# Building a Binder for a DUF1871 Protein from *Psychrobacter*

What does the binder have to cover? The target is a DUF1871 domain-containing protein from *Psychrobacter*, and the surface in question is mostly helical, with a short loop leading into its first helix. It mixes greasy patches with acidic, basic and neutral polar groups.

Every pose and every gain or loss in binding described here was computed, not measured. Whether any of these designs really binds is unknown.

Target sequence: MTNEIDINLYISIAEALHYKWDPIGISDIPRSIGEYDSYVPELYELICQNADGEVIFDYLWEIEVKHMGCDGNRAATLAFVDYLKEITKV

Starting binder, 92 residues: MELVRRKLKRYAKLVKDYGLSKKEREEVAEEISLEFKEEAKEEGITDKDVDLNELTEIVNEVAKEYGVSPLDVAAALRMMLRVAFNFRYLAQ

Predicted starting complex, target first:
């Protein structure tokens, strides 16, 4: 349960999803910037709970394959998990 | 950033008073974001006035005052900044 939030971290995660992950390939469309925002709250909680990279990967993979219907890019998603953990280090 | 505080308080109050569903919260946040955009323009508020540390304090205070999740308030704030300023923290 998150009782307080850091807006710097929240926005960093939101922008990382759009600019660094972007499994649909829409990041160069300006009006699309909020397309992944609905996934930020749960991802924020996983990061704040210091979840293992595999847990974060599984969450993102479900979104990519099941929610978005993509074939999935495992290498890119694994690299993105590493990126997320690097930018959110305390 | 009193305008941001007023809009987030209005959002949090509506969520609390009416027990809004996730979809309803998104719809209310969109309406409030459009209002914020117009009022910020009228008051001359721009993305240069955005201080994320101050907004962090505002979000946590509003969430506590109204008994709503700070993640819900943060999502509304994110939408407000996005709609009003095309806010891009990483690449301006």
């Amino acid at each position: 349960m998150t009782n307080e939030i850091d807006i710097n971290l929240y926005i960093s995660i939101a922008e990382a999803l759009h600019y660094k992950w972007d499994p649909i390939g829409i990041s160069d469309i300006p009006r699309s910037i909020g397309e992944y925002d609905s996934y930020v709250p749960e991802l924020y909680e996983l990061i704040c709970q210091n979840a293992d990279g595999e847990v974060i990967f599984d969450y993102l993979w479900e979104i990519e394959v099941k929610h978005m219907g993509c074939d999935g890019n495992r290498a890119a998603t694994l690299a993105f998990v590493d990126y997320l953990k690097e930018i959110t280090k305390v | 950033m009193e305008l941001v505080r007023r809009k987030l308080k209005r959002y949090a109050k509506l969520v609390k008073d009416y027990g809004l569903s996730k979809k309803e919260r998104e719809e209310v946040a969109e309406e409030i974001s459009l209002e914020f955009k117009e009022e910020a323009k009228e008051e001359g508020i721009t993305d240069k006035d955005v201080d994320l540390n101050e907004l962090t304090e505002i979000v946590n205070e509003v969430a506590k005052e109204y008994g709503v999740s700070p993640l819900d308030v943060a999502a509304a704030l994110r939408m407000m900044l996005r709609v009003a300023f095309n806010f891009r923290y990483l690449a301006q």

Which parts meet? On the target, the loop at Asn3–Asp6 runs into a helix carrying Ile7, Tyr10, Ile11, Glu15 and Tyr19. Beside it lie Pro30, Ile33 and Asp37, then Pro41 and Tyr44. The binder meets this surface with helix 3 (Leu52 to Asn60), helix 4 (Pro70 to Arg82) and a closing loop (Phe87 to Leu90). The starting design is the first current lead.

## 1. What do Ala74Leu + Tyr89Leu + Leu90Tyr do together?

The combination is predicted to be deleterious, so the current lead stays. In helix 4, Ala74 packs against target Tyr10; Leu74 also reaches Ile5 and Ile7. In the loop, Leu89 keeps Tyr89's packing on Ile11 and backbone hydrogen bond to Glu15, but Tyr90 loses Leu90's backbone bond to Glu15. In helix 3, Asn53 and Thr56 lose hydrogen bonds to Asn8 and the Ile7 backbone. The added greasy contact probably does not repay those polar losses.

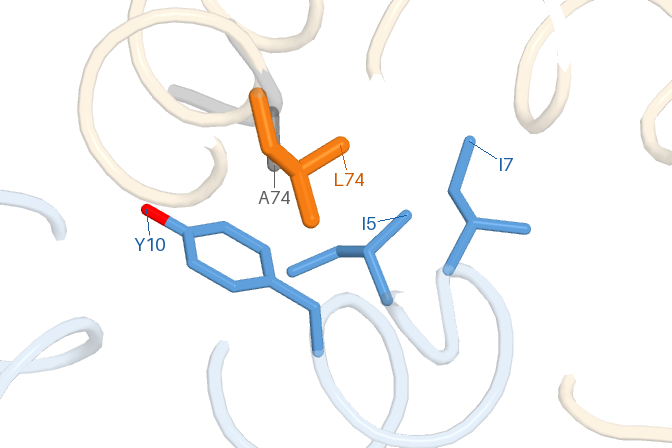
Close-up of Ala74Leu near target Ile5, Ile7 and Tyr10, with the old side chain gray, the new one orange and the target blue. Here and below, any dashes link polar atoms that lie close in one sampled model; the text follows the consensus of the predictions, so the two can differ.

## 2. Can helix 4 take a ring at position 77, through Leu77Phe?

This mutation is predicted to be deleterious, and the lead is unchanged. Leu77 packs on target Ile7, and so does Phe77. The differences lie nearby: Ala74 gains Ile5, while Phe87 in the loop loses Ile11. The larger ring may disturb its neighbors without improving its own contact.

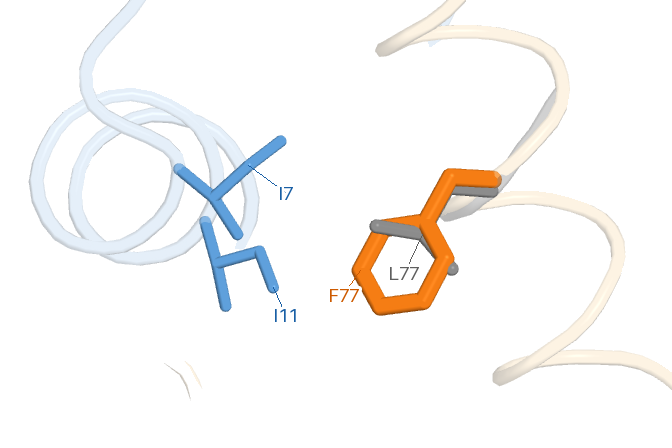
Close-up of Leu77Phe with target Ile7 and Ile11.

## 3. How does the interface respond to Leu52Pro + Pro70Leu + Arg78Gln?

This variant is predicted to be strongly deleterious and is set aside. Pro52, in helix 3, still packs on target Asn8. At helix 4, residue 70 shifts from Ile5 to Asn3 and Glu4. Arg78 had salt bridges to Glu15 and Asp37; Gln78, which has no charge, keeps only a hydrogen bond to Asp37. Asn53 also loses its bond to Asn8. The contacts do not show which mutation costs most.

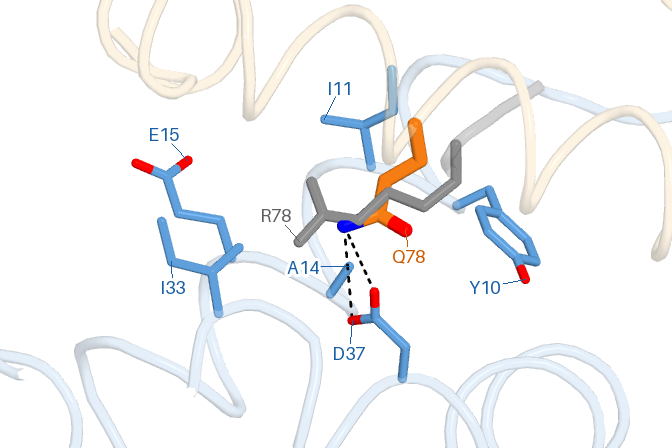
Close-up of Arg78Gln with target Tyr10, Ile11, Ala14, Glu15, Ile33 and Asp37.

## 4. What if helix 4 carries Leu71Trp?

The mutation is predicted to be beneficial, and this variant becomes the current lead. Leu71 packs on target Ile5, Tyr10, Pro41, Tyr44 and Glu45. Trp71 keeps all but Glu45 and adds Thr2. Arg78 gains a hydrogen bond to the Ile33 backbone, though Arg82 loses its salt bridge with Asp37. A broad aromatic side chain plausibly suits a patch lined by Ile, Pro and Tyr.

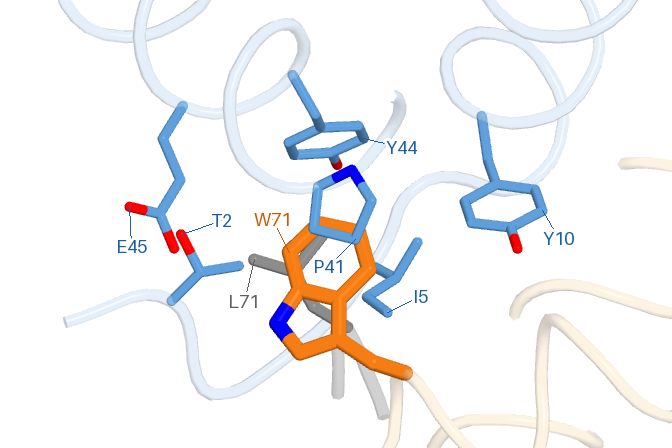
Close-up of Leu71Trp with target Thr2, Ile5, Tyr10, Pro41, Tyr44 and Glu45.

## 5. What follows from Arg78Leu + Tyr89Lys + Leu90Tyr?

Together these are predicted to be neutral, so the lead holds. Leu78 gives up Arg78's salt bridge with target Asp37 but packs on Tyr10 and Ile11. Lys89 keeps the Ile11 packing and bonds to Ser12 and the Asn8 backbone. Tyr90 also bonds to Ser12, while losing Leu90's packing on Glu15, Ala16 and Ile87. Arg82 now forms a salt bridge with Asp37, which may offset the charge lost at 78.

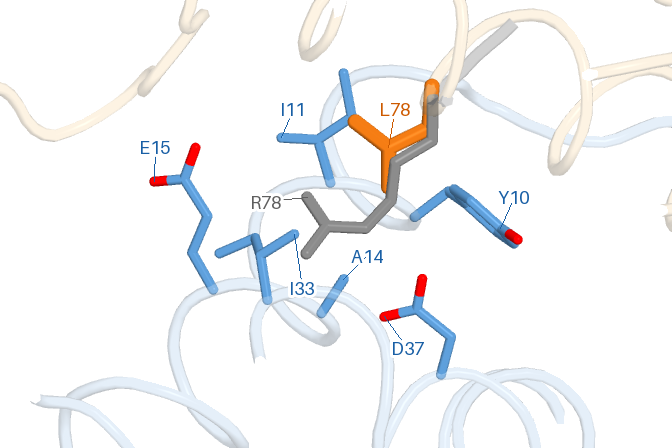
Close-up of Arg78Leu with target Tyr10, Ile11, Ala14, Glu15, Ile33 and Asp37.

## 6. Does one extra carbon matter in Asn60Gln?

The mutation is predicted to be strongly deleterious; the lead is kept. From helix 3, the Asn60 side chain packs on target Glu4 and hydrogen-bonds to the Ile5 backbone. Gln60 still packs on Glu4 but loses that bond. Asn53 loses Asn8 as well, although Arg78 gains a salt bridge with Glu15. Since both side chains end in the same amide, the longer reach is the likely problem.

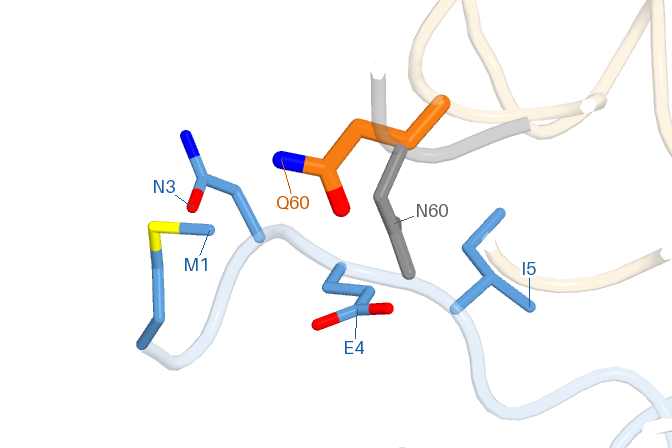
Close-up of Asn60Gln with target Met1, Asn3, Glu4 and Ile5.

## 7. What becomes of Thr56Val + Ala74Gly + Arg88Glu?

This variant is predicted to be strongly deleterious and is dropped. The model finds no placement it trusts, so there are no new contacts to read. In the lead, Thr56 packs on target Ile7 and bonds to its backbone, Ala74 packs on Tyr10, and Arg88 packs on Tyr19. Val56 cannot make the side-chain hydrogen bond, a possible contributor, but the three effects are not separated.

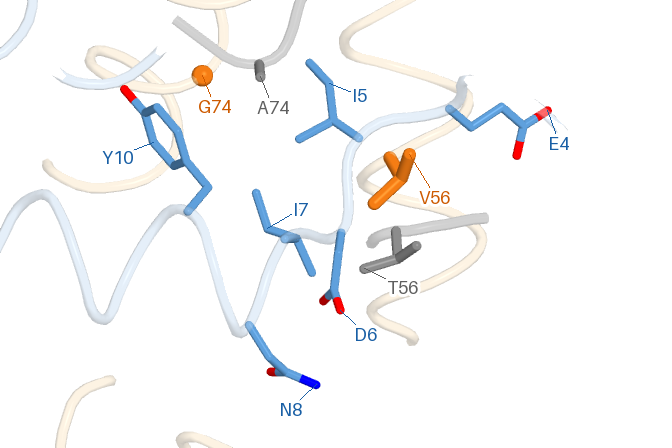
Close-up of Thr56Val and Ala74Gly with target Glu4, Ile5, Asp6, Ile7, Asn8 and Tyr10.

## 8. And a proline in helix 4, through Ala74Pro?

It is predicted to be deleterious, leaving the lead in place. Pro74 touches more of the target than Ala74 does, adding Ile5 and Ile7 to Tyr10. Arg78 gains a salt bridge with Glu15 but loses packing on Tyr10 and Asp37, and Leu90 loses Ser12. Proline lacks the backbone hydrogen that helices use, so strain within the binder may outweigh the added contact.

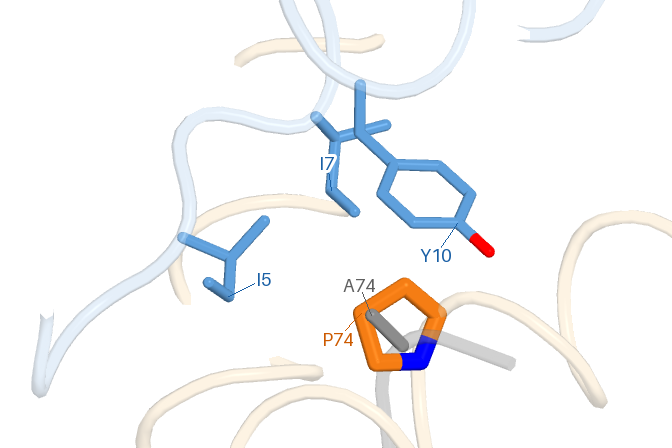
Close-up of Ala74Pro with target Ile5, Ile7 and Tyr10.

## 9. How do Leu52Asp + Asn60Thr + Ala74Gly fare?

The trio is predicted to be strongly deleterious, and the lead remains. Again no trustworthy placement emerges. What was at stake is clear: Leu52 packing on target Asn8, Asn60 packing on Glu4 and bonding to the Ile5 backbone, and Ala74 packing on Tyr10. Asp52 puts a charge where a greasy side chain sat, which may hurt, but no single mutation can be blamed.

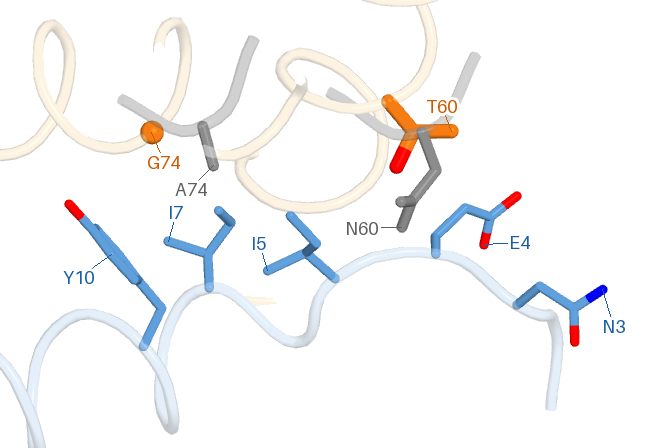
Close-up of Asn60Thr and Ala74Gly with target Asn3, Glu4, Ile5, Ile7 and Tyr10.

## 10. Does the loop accept Leu90Phe?

The mutation is predicted to be deleterious, and the lead does not change. Leu90 packs on target Ser12, Glu15, Ala16 and Ile87, and its backbone bonds to Glu15. Phe90 holds none of these steadily. Arg78 gains a salt bridge with Glu15, which evidently does not compensate. The bulkier ring probably fits poorly where Leu90 sat.

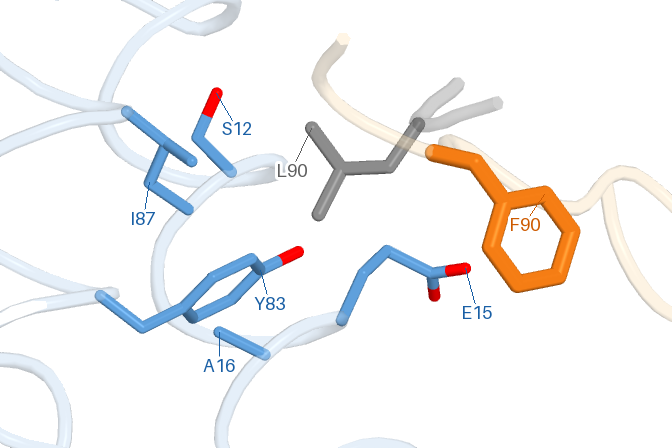
Close-up of Leu90Phe with target Ser12, Glu15, Ala16, Tyr83 and Ile87.

## 11. What do Asn53Tyr + Leu81Glu + Arg88Met change?

As a set they are predicted to be deleterious; the lead stands. Asn53, in helix 3, hydrogen-bonds to target Asn8, and Tyr53 makes no lasting contact. Leu81, in helix 4, only grazes Ile11, and Glu81 touches nothing. Arg88's packing on Tyr19 gives way to a faint Met88 contact with Glu15. Leu90 also loses its packing. Tyr53 may be too bulky for the spot beside Asn8, though the set hides each share.

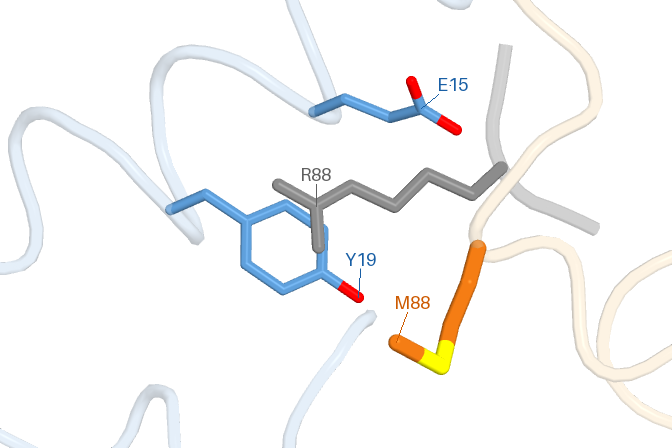
Close-up of Arg88Met with target Glu15 and Tyr19.

## 12. Can the loop be rebuilt with Phe87Leu + Arg88Met + Leu90Phe?

This version is predicted to be strongly deleterious and goes no further. Phe87 packs on target Ile11; Leu87 does not hold it. Met88 leaves Tyr19 for a slight touch on Glu15, while Phe90 moves onto Tyr19. Tyr89 loses its backbone bond to Glu15. The smaller Leu87 may fail to fill the space of the ring, but the mutations were not tested apart.

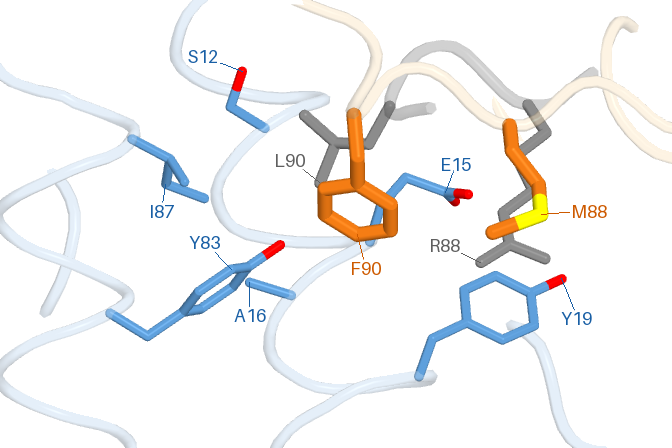
Close-up of Leu90Phe and Arg88Met with target Ser12, Glu15, Ala16, Tyr19, Tyr83 and Ile87.

## 13. What if greasy side chains are resized by Leu52Ala + Val59Leu + Leu90Ala?

The result is predicted to be strongly deleterious, so the lead persists. Ala52 makes only slight contact with target Ile7 and Asn8. Leu59 packs on Ile7 as Val59 did. Ala90 loses everything Leu90 held, including the backbone bond to Glu15. Asn53 also loses Asn8. The two alanines are probably too small to fill the space, though their shares are unknown.

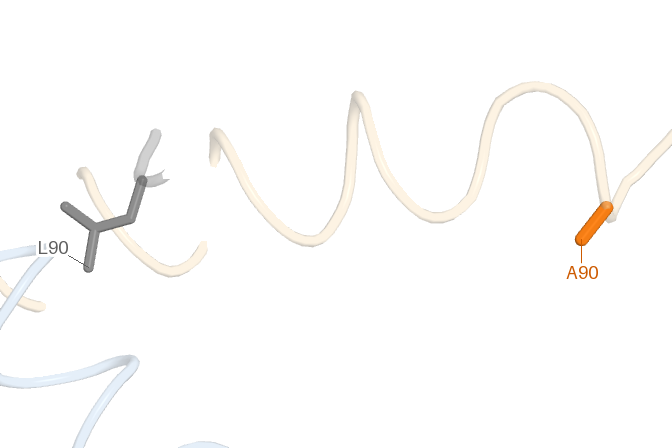
Close-up of Leu90Ala, the old binder laid onto the new pose, with no target residue close enough to be drawn.

## 14. What happens with Arg82Trp + Tyr89Leu + Leu90Ile?

The combination is predicted to be beneficial, and it becomes the current lead. Arg82, in helix 4, packs on target Ile33; Trp82 adds Pro30. Leu89 gives up Tyr89's hydrogen bond to Asn8 but keeps Ile11 and the backbone bond to Glu15. Ile90 keeps its own backbone bond and packs on Glu15, Tyr19 and Lys20. One blemish is Arg88, now close to the like-charged Lys20. Trp82's broad greasy surface plausibly suits Pro30 and Ile33, but credit belongs to the set.

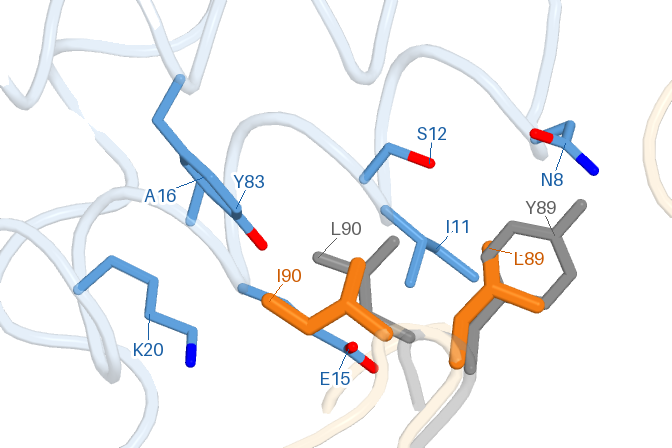
Close-up of Leu90Ile and Tyr89Leu with target Asn8, Ile11, Ser12, Glu15, Ala16, Lys20 and Tyr83.

## 15. Is there room in helix 3 for Thr56Phe?

This mutation is predicted to be strongly deleterious, and the lead is retained. The model has no confident placement for the variant. Thr56 packs on target Ile7 and its side chain bonds to the Ile7 backbone. Phe56 is far larger and cannot make that bond, so it likely loses on both counts.

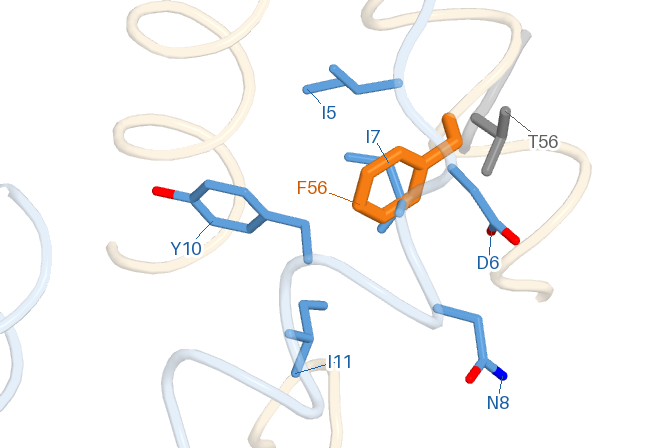
Close-up of Thr56Phe, the variant laid onto the earlier design's pose, with target Ile5, Asp6, Ile7, Asn8, Tyr10 and Ile11.

## 16. What does Val59Phe do nearby?

It is predicted to be deleterious, and the lead is not replaced. Phe59 packs on target Ile5 and Ile7, just as Val59 does. Around it, Leu52 gains Ile7 and Arg88 moves away from Lys20, but Thr56 loses its packing on Ile7 and Trp82 loses Pro30. The larger ring may crowd its neighbors.

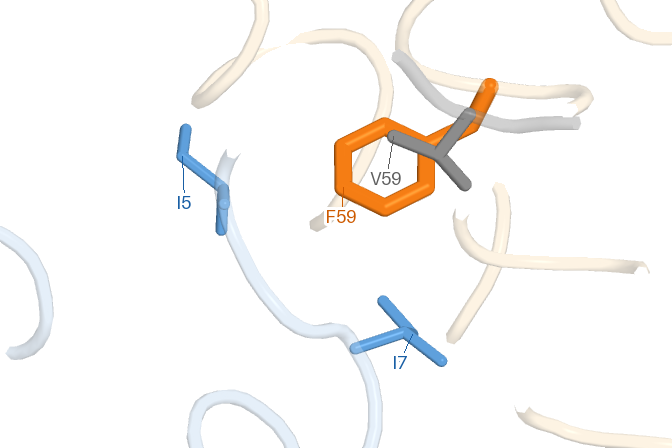
Close-up of Val59Phe with target Ile5 and Ile7.

## Which design comes out ahead?

The best is the variant from question 14, carrying Leu71Trp + Arg82Trp + Tyr89Leu + Leu90Ile. Relative to the start, it is predicted to be strongly beneficial.

Final binder: MELVRRKLKRYAKLVKDYGLSKKEREEVAEEISLEFKEEAKEEGITDKDVDLNELTEIVNEVAKEYGVSPWDVAAALRMMLWVAFNFRLIAQ

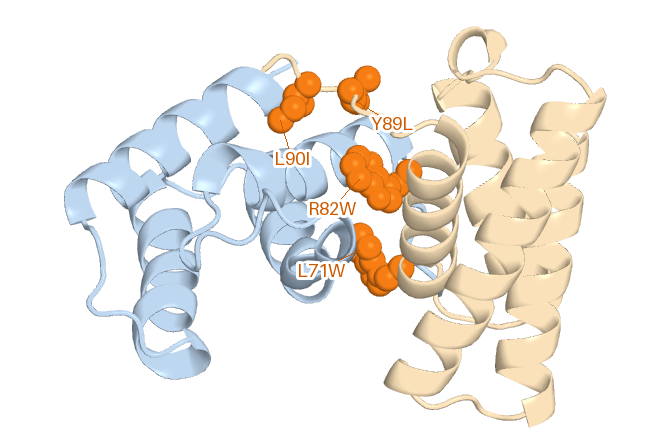
The whole final complex, target pale blue and binder pale orange, with the side chains that differ from the start as orange spheres.

## What does this target want from a binder?

Along helix 3, the predictions favor small, exact side chains. Asn60 should reach the Ile5 backbone; Gln60 alone is strongly deleterious. Thr56 should stay small and able to hydrogen-bond to the Ile7 backbone: Phe56 alone fails badly, and Val56 fails in company. Val59 is preferred to Phe59. Leu52 looks worth keeping, though its replacements were tested only in groups.

Along helix 4, they favor a broad aromatic at 71, against Ile5, Tyr10, Pro41 and Tyr44, the clearest single gain. Trp82 over Pro30 and Ile33 is promising but unisolated. Leu77 is better than Phe77, and Ala74 better than Pro74; Leu74 and Gly74 appear only in losing sets. Arg78 can pair with Asp37, yet the neutral set containing Leu78 leaves its necessity open.

In the loop, they favor a greasy, branched side chain at 90 and backbone bonds to Glu15. Phe90 alone is deleterious, Ala90 belongs to a strongly deleterious set, and Tyr90 has mixed results in sets. Leu89 appears in both a losing and a winning set, so its own value is uncertain. Phe87 on Ile11 seems worth keeping, on the evidence of one combined test. Above all, the predictions warn against judging a mutation by added contact alone, since several variants gain contacts and still lose ground.